Side-chain changes in a minibinder directed against a DUF3293 domain-containing protein

The target was a DUF3293 domain-containing protein from Thalassotalea.

Target sequence: MSKQLSPQLMKIYQDTLYQVTINNETFPIELGESEGALHLWLQQQGVYAAALISAYNPYSEKLSEEENLKADNNLQSELKETGYQFHCGQGQSPSGDWIEPSVLVLNIDRRNACLLAQKYRQNAFVFLFSTPSHTLSEIVVSEE

Starting binder sequence: SIAEIIEILSARFERLAQRAVELQDEVRQARGSRAERRLRRRYRRLKRIVPRLFRIIKRLLAIDARLRA

All structures and binding effects described here were predicted by computation, and none is an experimental finding.

Trial 1. After V50I, the binder was predicted to bind more loosely than the starting design, which remained the template (the best design so far). Both valine and isoleucine at this position in the binder's second helix lay against target Y48. Further along the helix, binder K58 lost its hydrogen bond to target Q43 and rested on target P132 instead. The extra methylene may have nudged the helix at the expense of that bond.

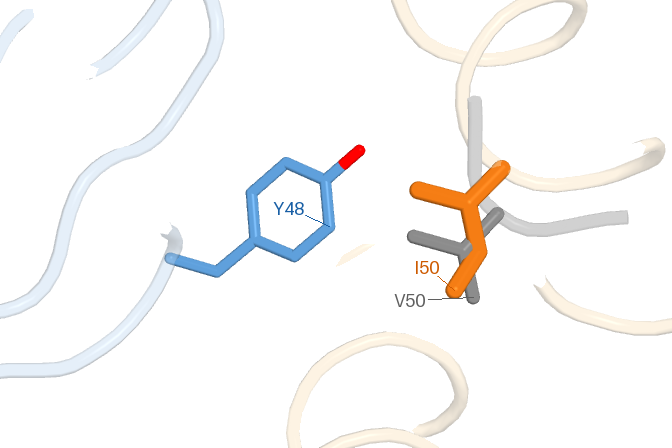
V50I is shown beside target Y48, with the old side chain in gray, the new one in orange and target residues in blue, as in all the close-ups. In every panel, a dashed line is a polar contact in that particular model; the text goes by what most predictions agree on, which may be fewer bonds.

Trial 2. The outcome of E14V/I57V was a complex of about the same predicted stability, and the template was retained. In the first helix, valine took over the contact of E14 with target F129, while in the second, V57 met target P132 as isoleucine had. Neither contact appeared to need the original side chain, although opposing effects could have cancelled.

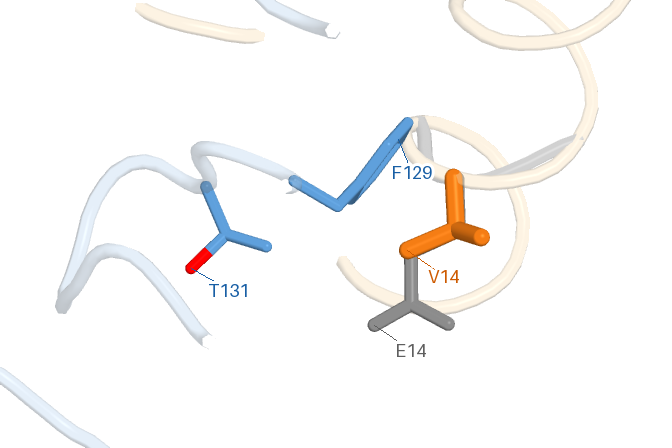
E14V is shown with target F129 and T131.

Trial 3. With R44E, the binder was expected to bind about as readily as before, so the change was not kept. Neither arginine nor glutamate at this second-helix position made a lasting contact with the target, which probably explains why reversing the charge mattered so little.

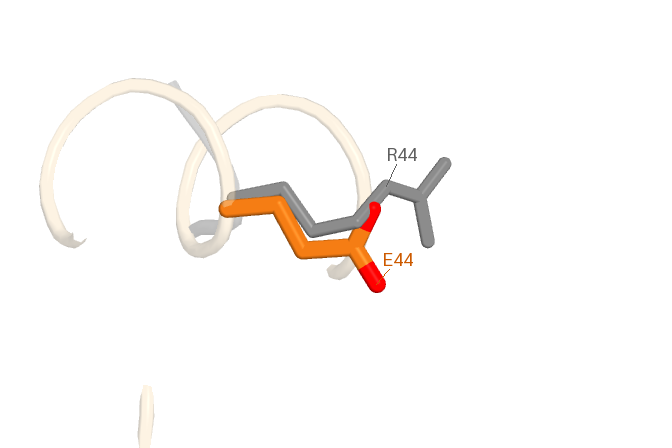
R44E is shown, with no target residue near enough to be drawn.

Trial 4. Predicted affinity after A17I stood far below that of the template. The alanine, in the first helix, had nestled against target Y48 and F129, whereas the isoleucine variant could not be placed reliably on the target. A methyl group lets a helix approach aromatic rings closely, and a larger, branched side chain probably held it away.

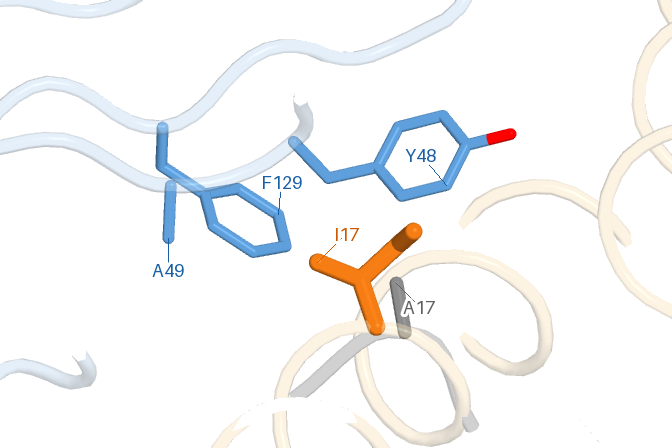
A17I is shown with target Y48, A49 and F129, the variant being superimposed on the earlier design's pose.

Trial 5. After K58Q, the binder was predicted to bind more loosely, and the template was unchanged. The lysine had formed a hydrogen bond with target Q43, but the shorter, neutral glutamine only grazed Q43 and P132. In the first helix, E14 gained contact with target T131, while V21 lost touch with target N107 and D25 no longer lay against target Y84. The loss of the lysine's reach or charge may therefore have unsettled the wider interface.

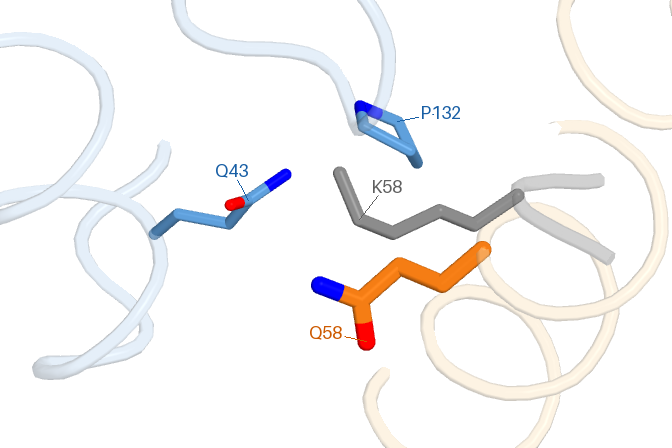
K58Q is shown with target Q43 and P132.

Trial 6. The outcome of L61Y was a large predicted destabilization of the complex, and the change was discarded. The leucine, late in the second helix, had rested on P132 and S133 in a target loop. With tyrosine, no dependable binding arrangement emerged, suggesting that its long, rigid ring was a poor fit for this loop.

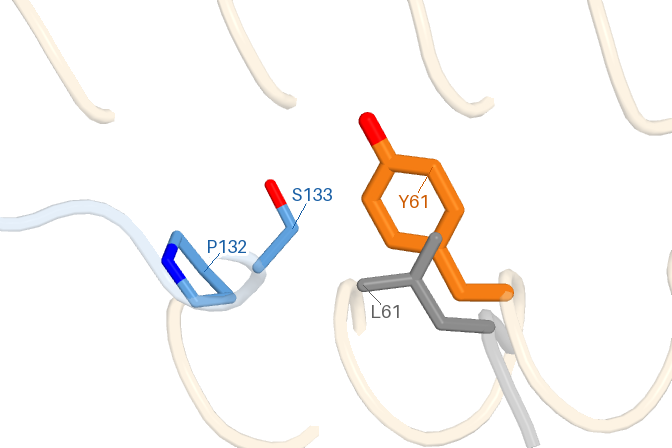
L61Y is shown with target P132 and S133.

Trial 7. With Q18E/A20L, the binder was expected to bind far more readily, and this variant became the template. Both positions lie in the first helix. Q18 had only brushed target F129, whereas E18 lay against it. A20 had made no steady contact, whereas L20 reached target Y48. Covering more of these aromatic side chains plausibly helped, and leucine is well suited to the task, but the gain could not be assigned to either change alone.

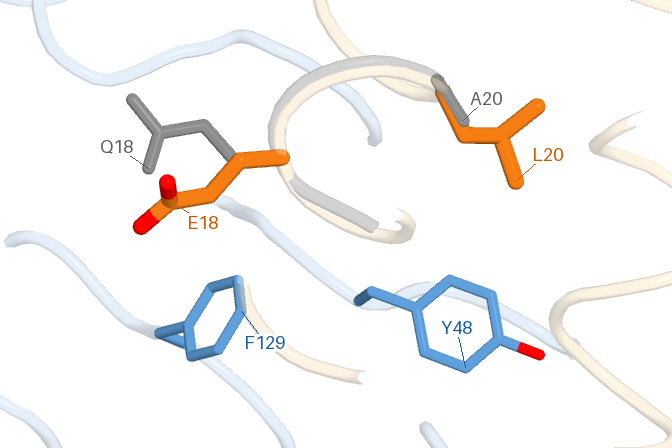
Q18E/A20L is shown with target Y48 and F129.

Trial 8. Predicted affinity after I56T stood roughly level with that of the template, which was retained. Neither residue at this second-helix position engaged the target persistently, so exchanging a hydrophobic side chain for a small polar one apparently cost the interface little.

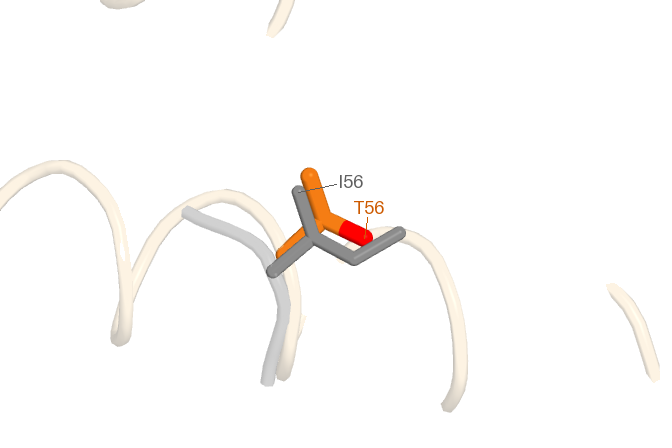
I56T is shown, with no target residue within drawing range.

Trial 9. After A17V/I57F, the binder was predicted to bind much more loosely, and neither change was kept. In the template, A17 met target Y48 and F129, and I57 met target P132. The variant had no reliable placement. Crowding at position 17 would agree with the result for A17I, but the phenylalanine might also have contributed.

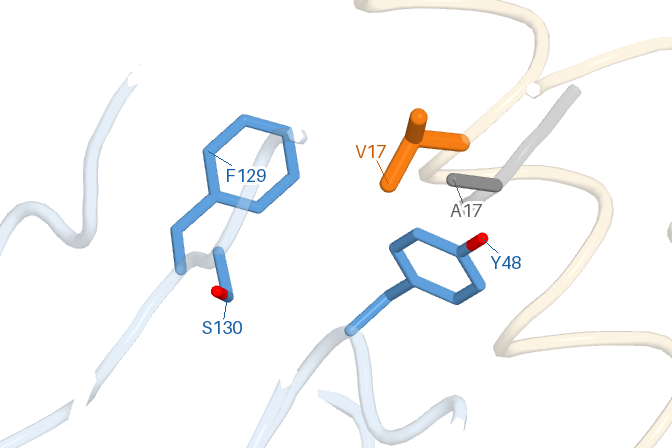
A17V is shown with target Y48, F129 and S130.

Trial 10. The outcome of E22D was a less stable predicted complex, leaving the template in place. In the first helix, E22 had lain against target D109 despite their shared negative charge. The shorter aspartate lost this packing but kept its charge nearby, so it probably preserved the repulsion without the compensating contact.

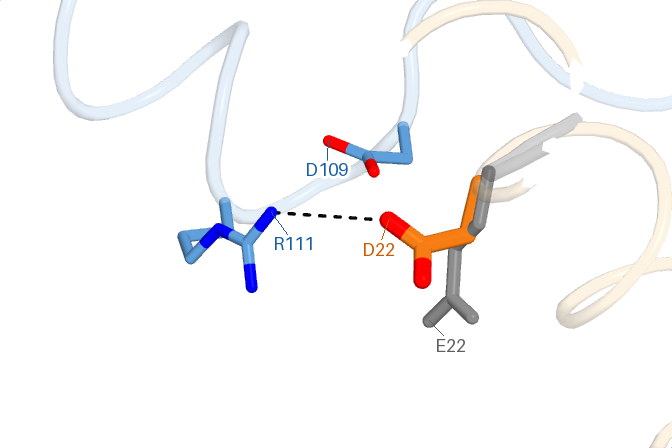
E22D is shown with target D109 and R111.

Trial 11. With K58I, the binder was expected to bind far less readily, and the change was dropped. In this template K58 made only glancing contact with target Q43 and P132, yet the isoleucine variant yielded no trustworthy pose. Such light contacts did not explain the size of the loss. Together with K58Q, however, the result suggested a preference for a long, flexible, positively charged side chain.

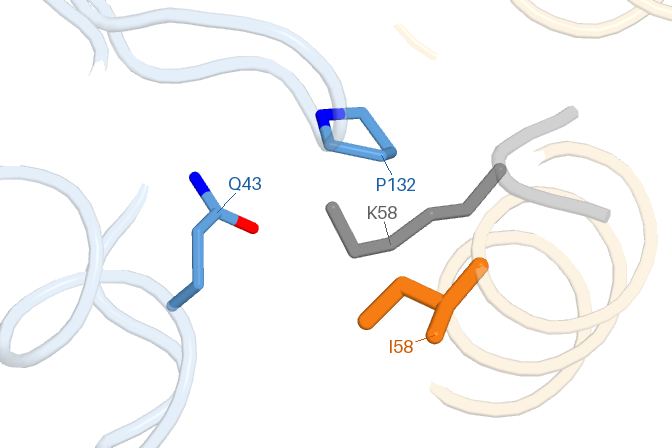
K58I is shown with target Q43 and P132.

Trial 12. Predicted affinity after D25N stood above that of the template, and the variant took its place. The aspartate, in the first helix, had formed hydrogen bonds with target Y84 and N112 but sat close to the like charge of target D109. Asparagine kept the bond and packing with Y84, gave up the bond to N112, and bonded to D109 and the backbone of target N107. The likely explanation was that an amide of nearly the same shape removed the repulsion and supplied a hydrogen-bond donor, which a carboxylate lacks.

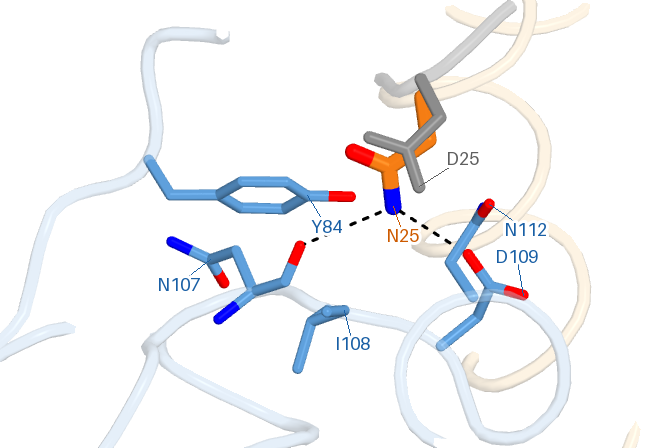
D25N is shown with target Y84, N107, I108, D109 and N112.

Trial 13. After A17Y, the binder was predicted to bind much more loosely, so alanine was retained. Its close fit against target Y48 and F129 gave way to a complex whose arrangement was uncertain. Tyrosine can stack with other aromatic rings, but there was probably no room to do so here, in keeping with the isoleucine and valine variants.

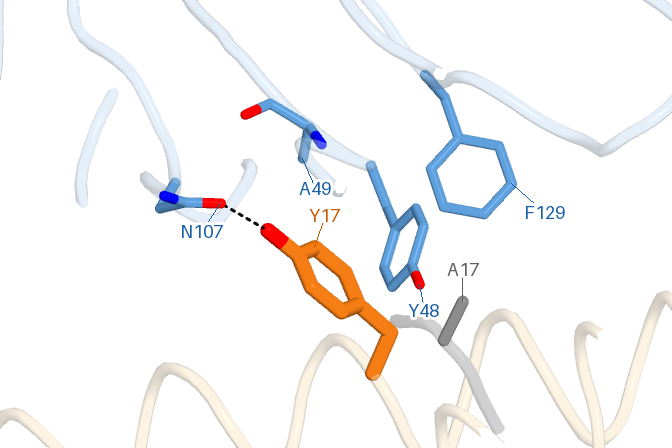
A17Y is shown with target Y48, A49, N107 and F129.

Trial 14. The outcome of V21R was a large predicted destabilization, and the template stood. From the first helix, valine had fitted against target A49, N107, I108 and D109, whereas the arginine variant could not be positioned with confidence. Although D109 offered an opposite charge, the site was probably too confined for so long a side chain.

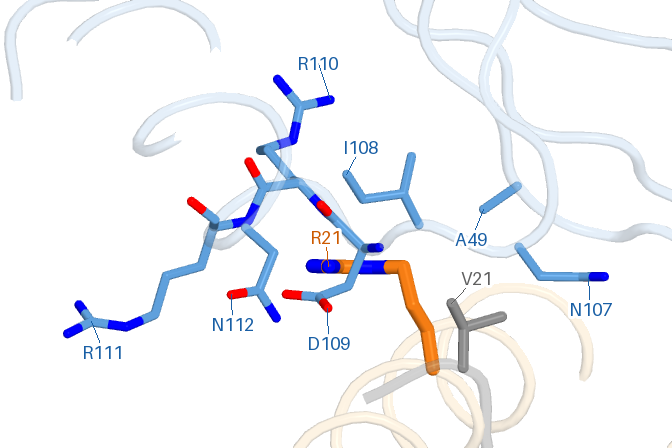
V21R is shown with target A49, N107, I108, D109, R110, R111 and N112, the variant being superimposed on the earlier design's pose.

Trial 15. With V21L/Q24N, the binder was expected to bind less readily, and neither change was carried forward. L21 still touched target A49, N107 and D109 but lost I108. A turn further along the helix, N24 lacked even the slight contact that Q24 had made with target N107. Binder N25 also lost its packing against target Y84 and its hydrogen bonds to D109 and the N107 backbone. The larger leucine may have displaced this stretch of helix, though its effect was not separated from that of Q24N.

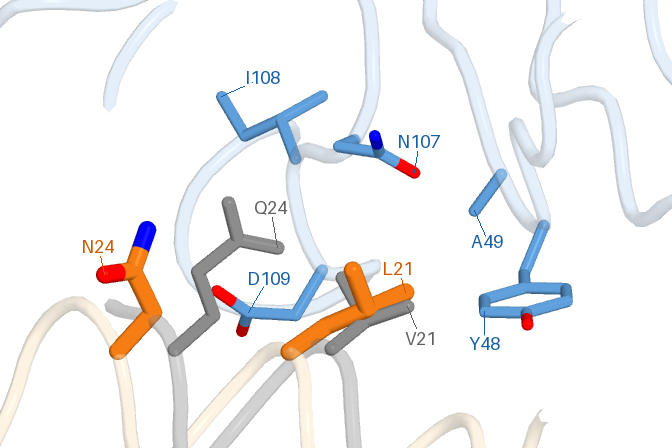
V21L/Q24N is shown with target Y48, A49, N107, I108 and D109.

Trial 16. Predicted affinity after I57V stood about level with that of the template, which was kept. Valine preserved the contact with target P132, and binder F54 gained one with target T131. As the earlier E14V/I57V variant had hinted, a slightly smaller aliphatic side chain seemed sufficient against the proline ring.

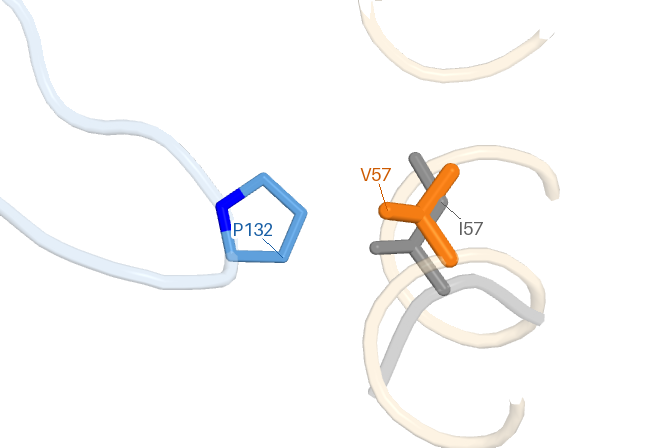
I57V is shown with target P132.

Trial 17. After Q29K, the binder was predicted to bind much as before, and the change was not adopted. Glutamine at this first-helix position had scarcely reached target N112, whereas lysine formed a hydrogen bond with it. The bond brought no evident benefit, perhaps because water competes well for polar groups at the margin of an interface.

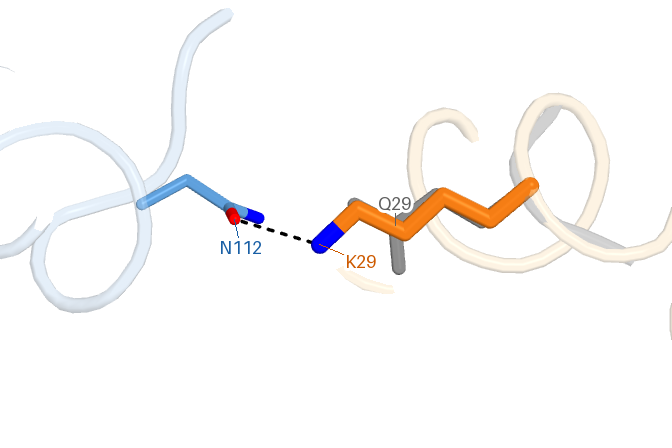
Q29K is shown with target N112.

Trial 18. The outcome of E14A/V50Q was a much less stable predicted complex, and the template was retained. E14 had lain against target F129 and V50 against target Y48, but the variant had no well-defined pose. Alanine may have been too short to cover F129, or glutamine too long and polar for the site at Y48, where isoleucine had also fared worse. The trial did not distinguish these possibilities.

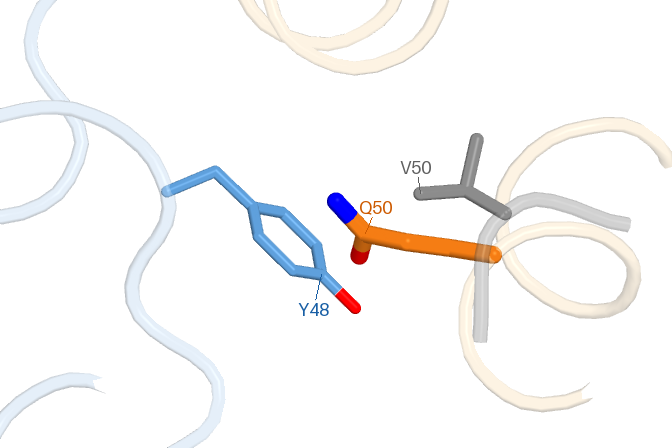
V50Q is shown with target Y48, the variant being superimposed on the earlier design's pose.

Trial 19. With F54N, the binder was expected to bind more readily, and the variant became the template. The phenylalanine, in the second helix, had lain against target Q43, Y48 and P132. Asparagine gave up Y48, kept P132 and formed a hydrogen bond with Q43. Elsewhere, binder Q24 settled against target N107, R28 against Y84 and K58 against Q43. A small amide probably complemented Q43 better than a bulky ring did, and may have let both helices sit closer to the target.

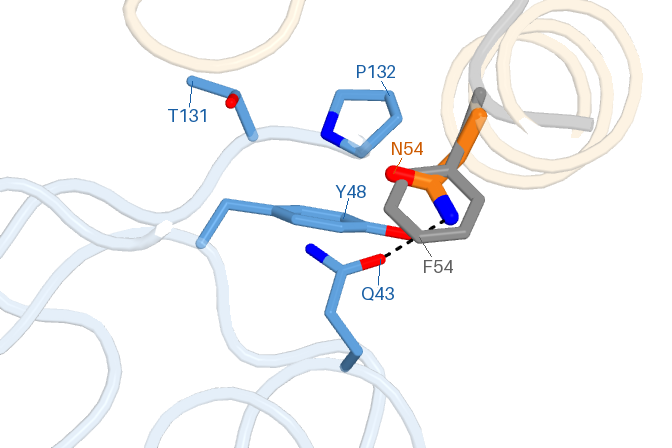
F54N is shown with target Q43, Y48, T131 and P132.

The best design overall carried Q18E/A20L/D25N/F54N. It was predicted to bind far better than the starting design, and its interface was modelled with confidence.

Final binder sequence: SIAEIIEILSARFERLAERLVELQNEVRQARGSRAERRLRRRYRRLKRIVPRLNRIIKRLLAIDARLRA

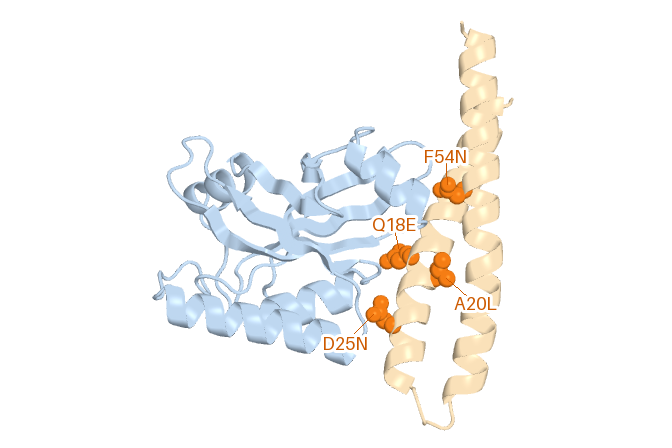
The whole final complex is shown with the target in pale blue, the binder in pale orange and the side chains that differ from the start as orange spheres.

Taken together, the predictions favored a close fit around target Y48 and F129, with alanine at binder position 17 surrounded by F13, E14, L20 and V50. L20 arrived together with E18, whose contact with F129 was not prominent in the final complex. A compact valine was preferred at position 21, against target A49 and the loop from N107 to D109. Beside it, the predictions favored a neutral amide at position 25, bonding to target Y84, D109 and the N107 backbone, and glutamate over aspartate at position 22. R28, which was never varied, extended this patch to target T82 and Y84.

Along the second helix, the predictions favored asparagine at position 54 and lysine at 58, both bonding to target Q43, with aliphatic side chains against target P132: isoleucine or valine at 57 and leucine at 61. The changes tried at positions 29, 44 and 56 made little difference. The features to avoid, on these predictions, were added bulk at positions 17, 21, 50 and 61, a negative charge at 25 beside target D109, and the loss of lysine at 58.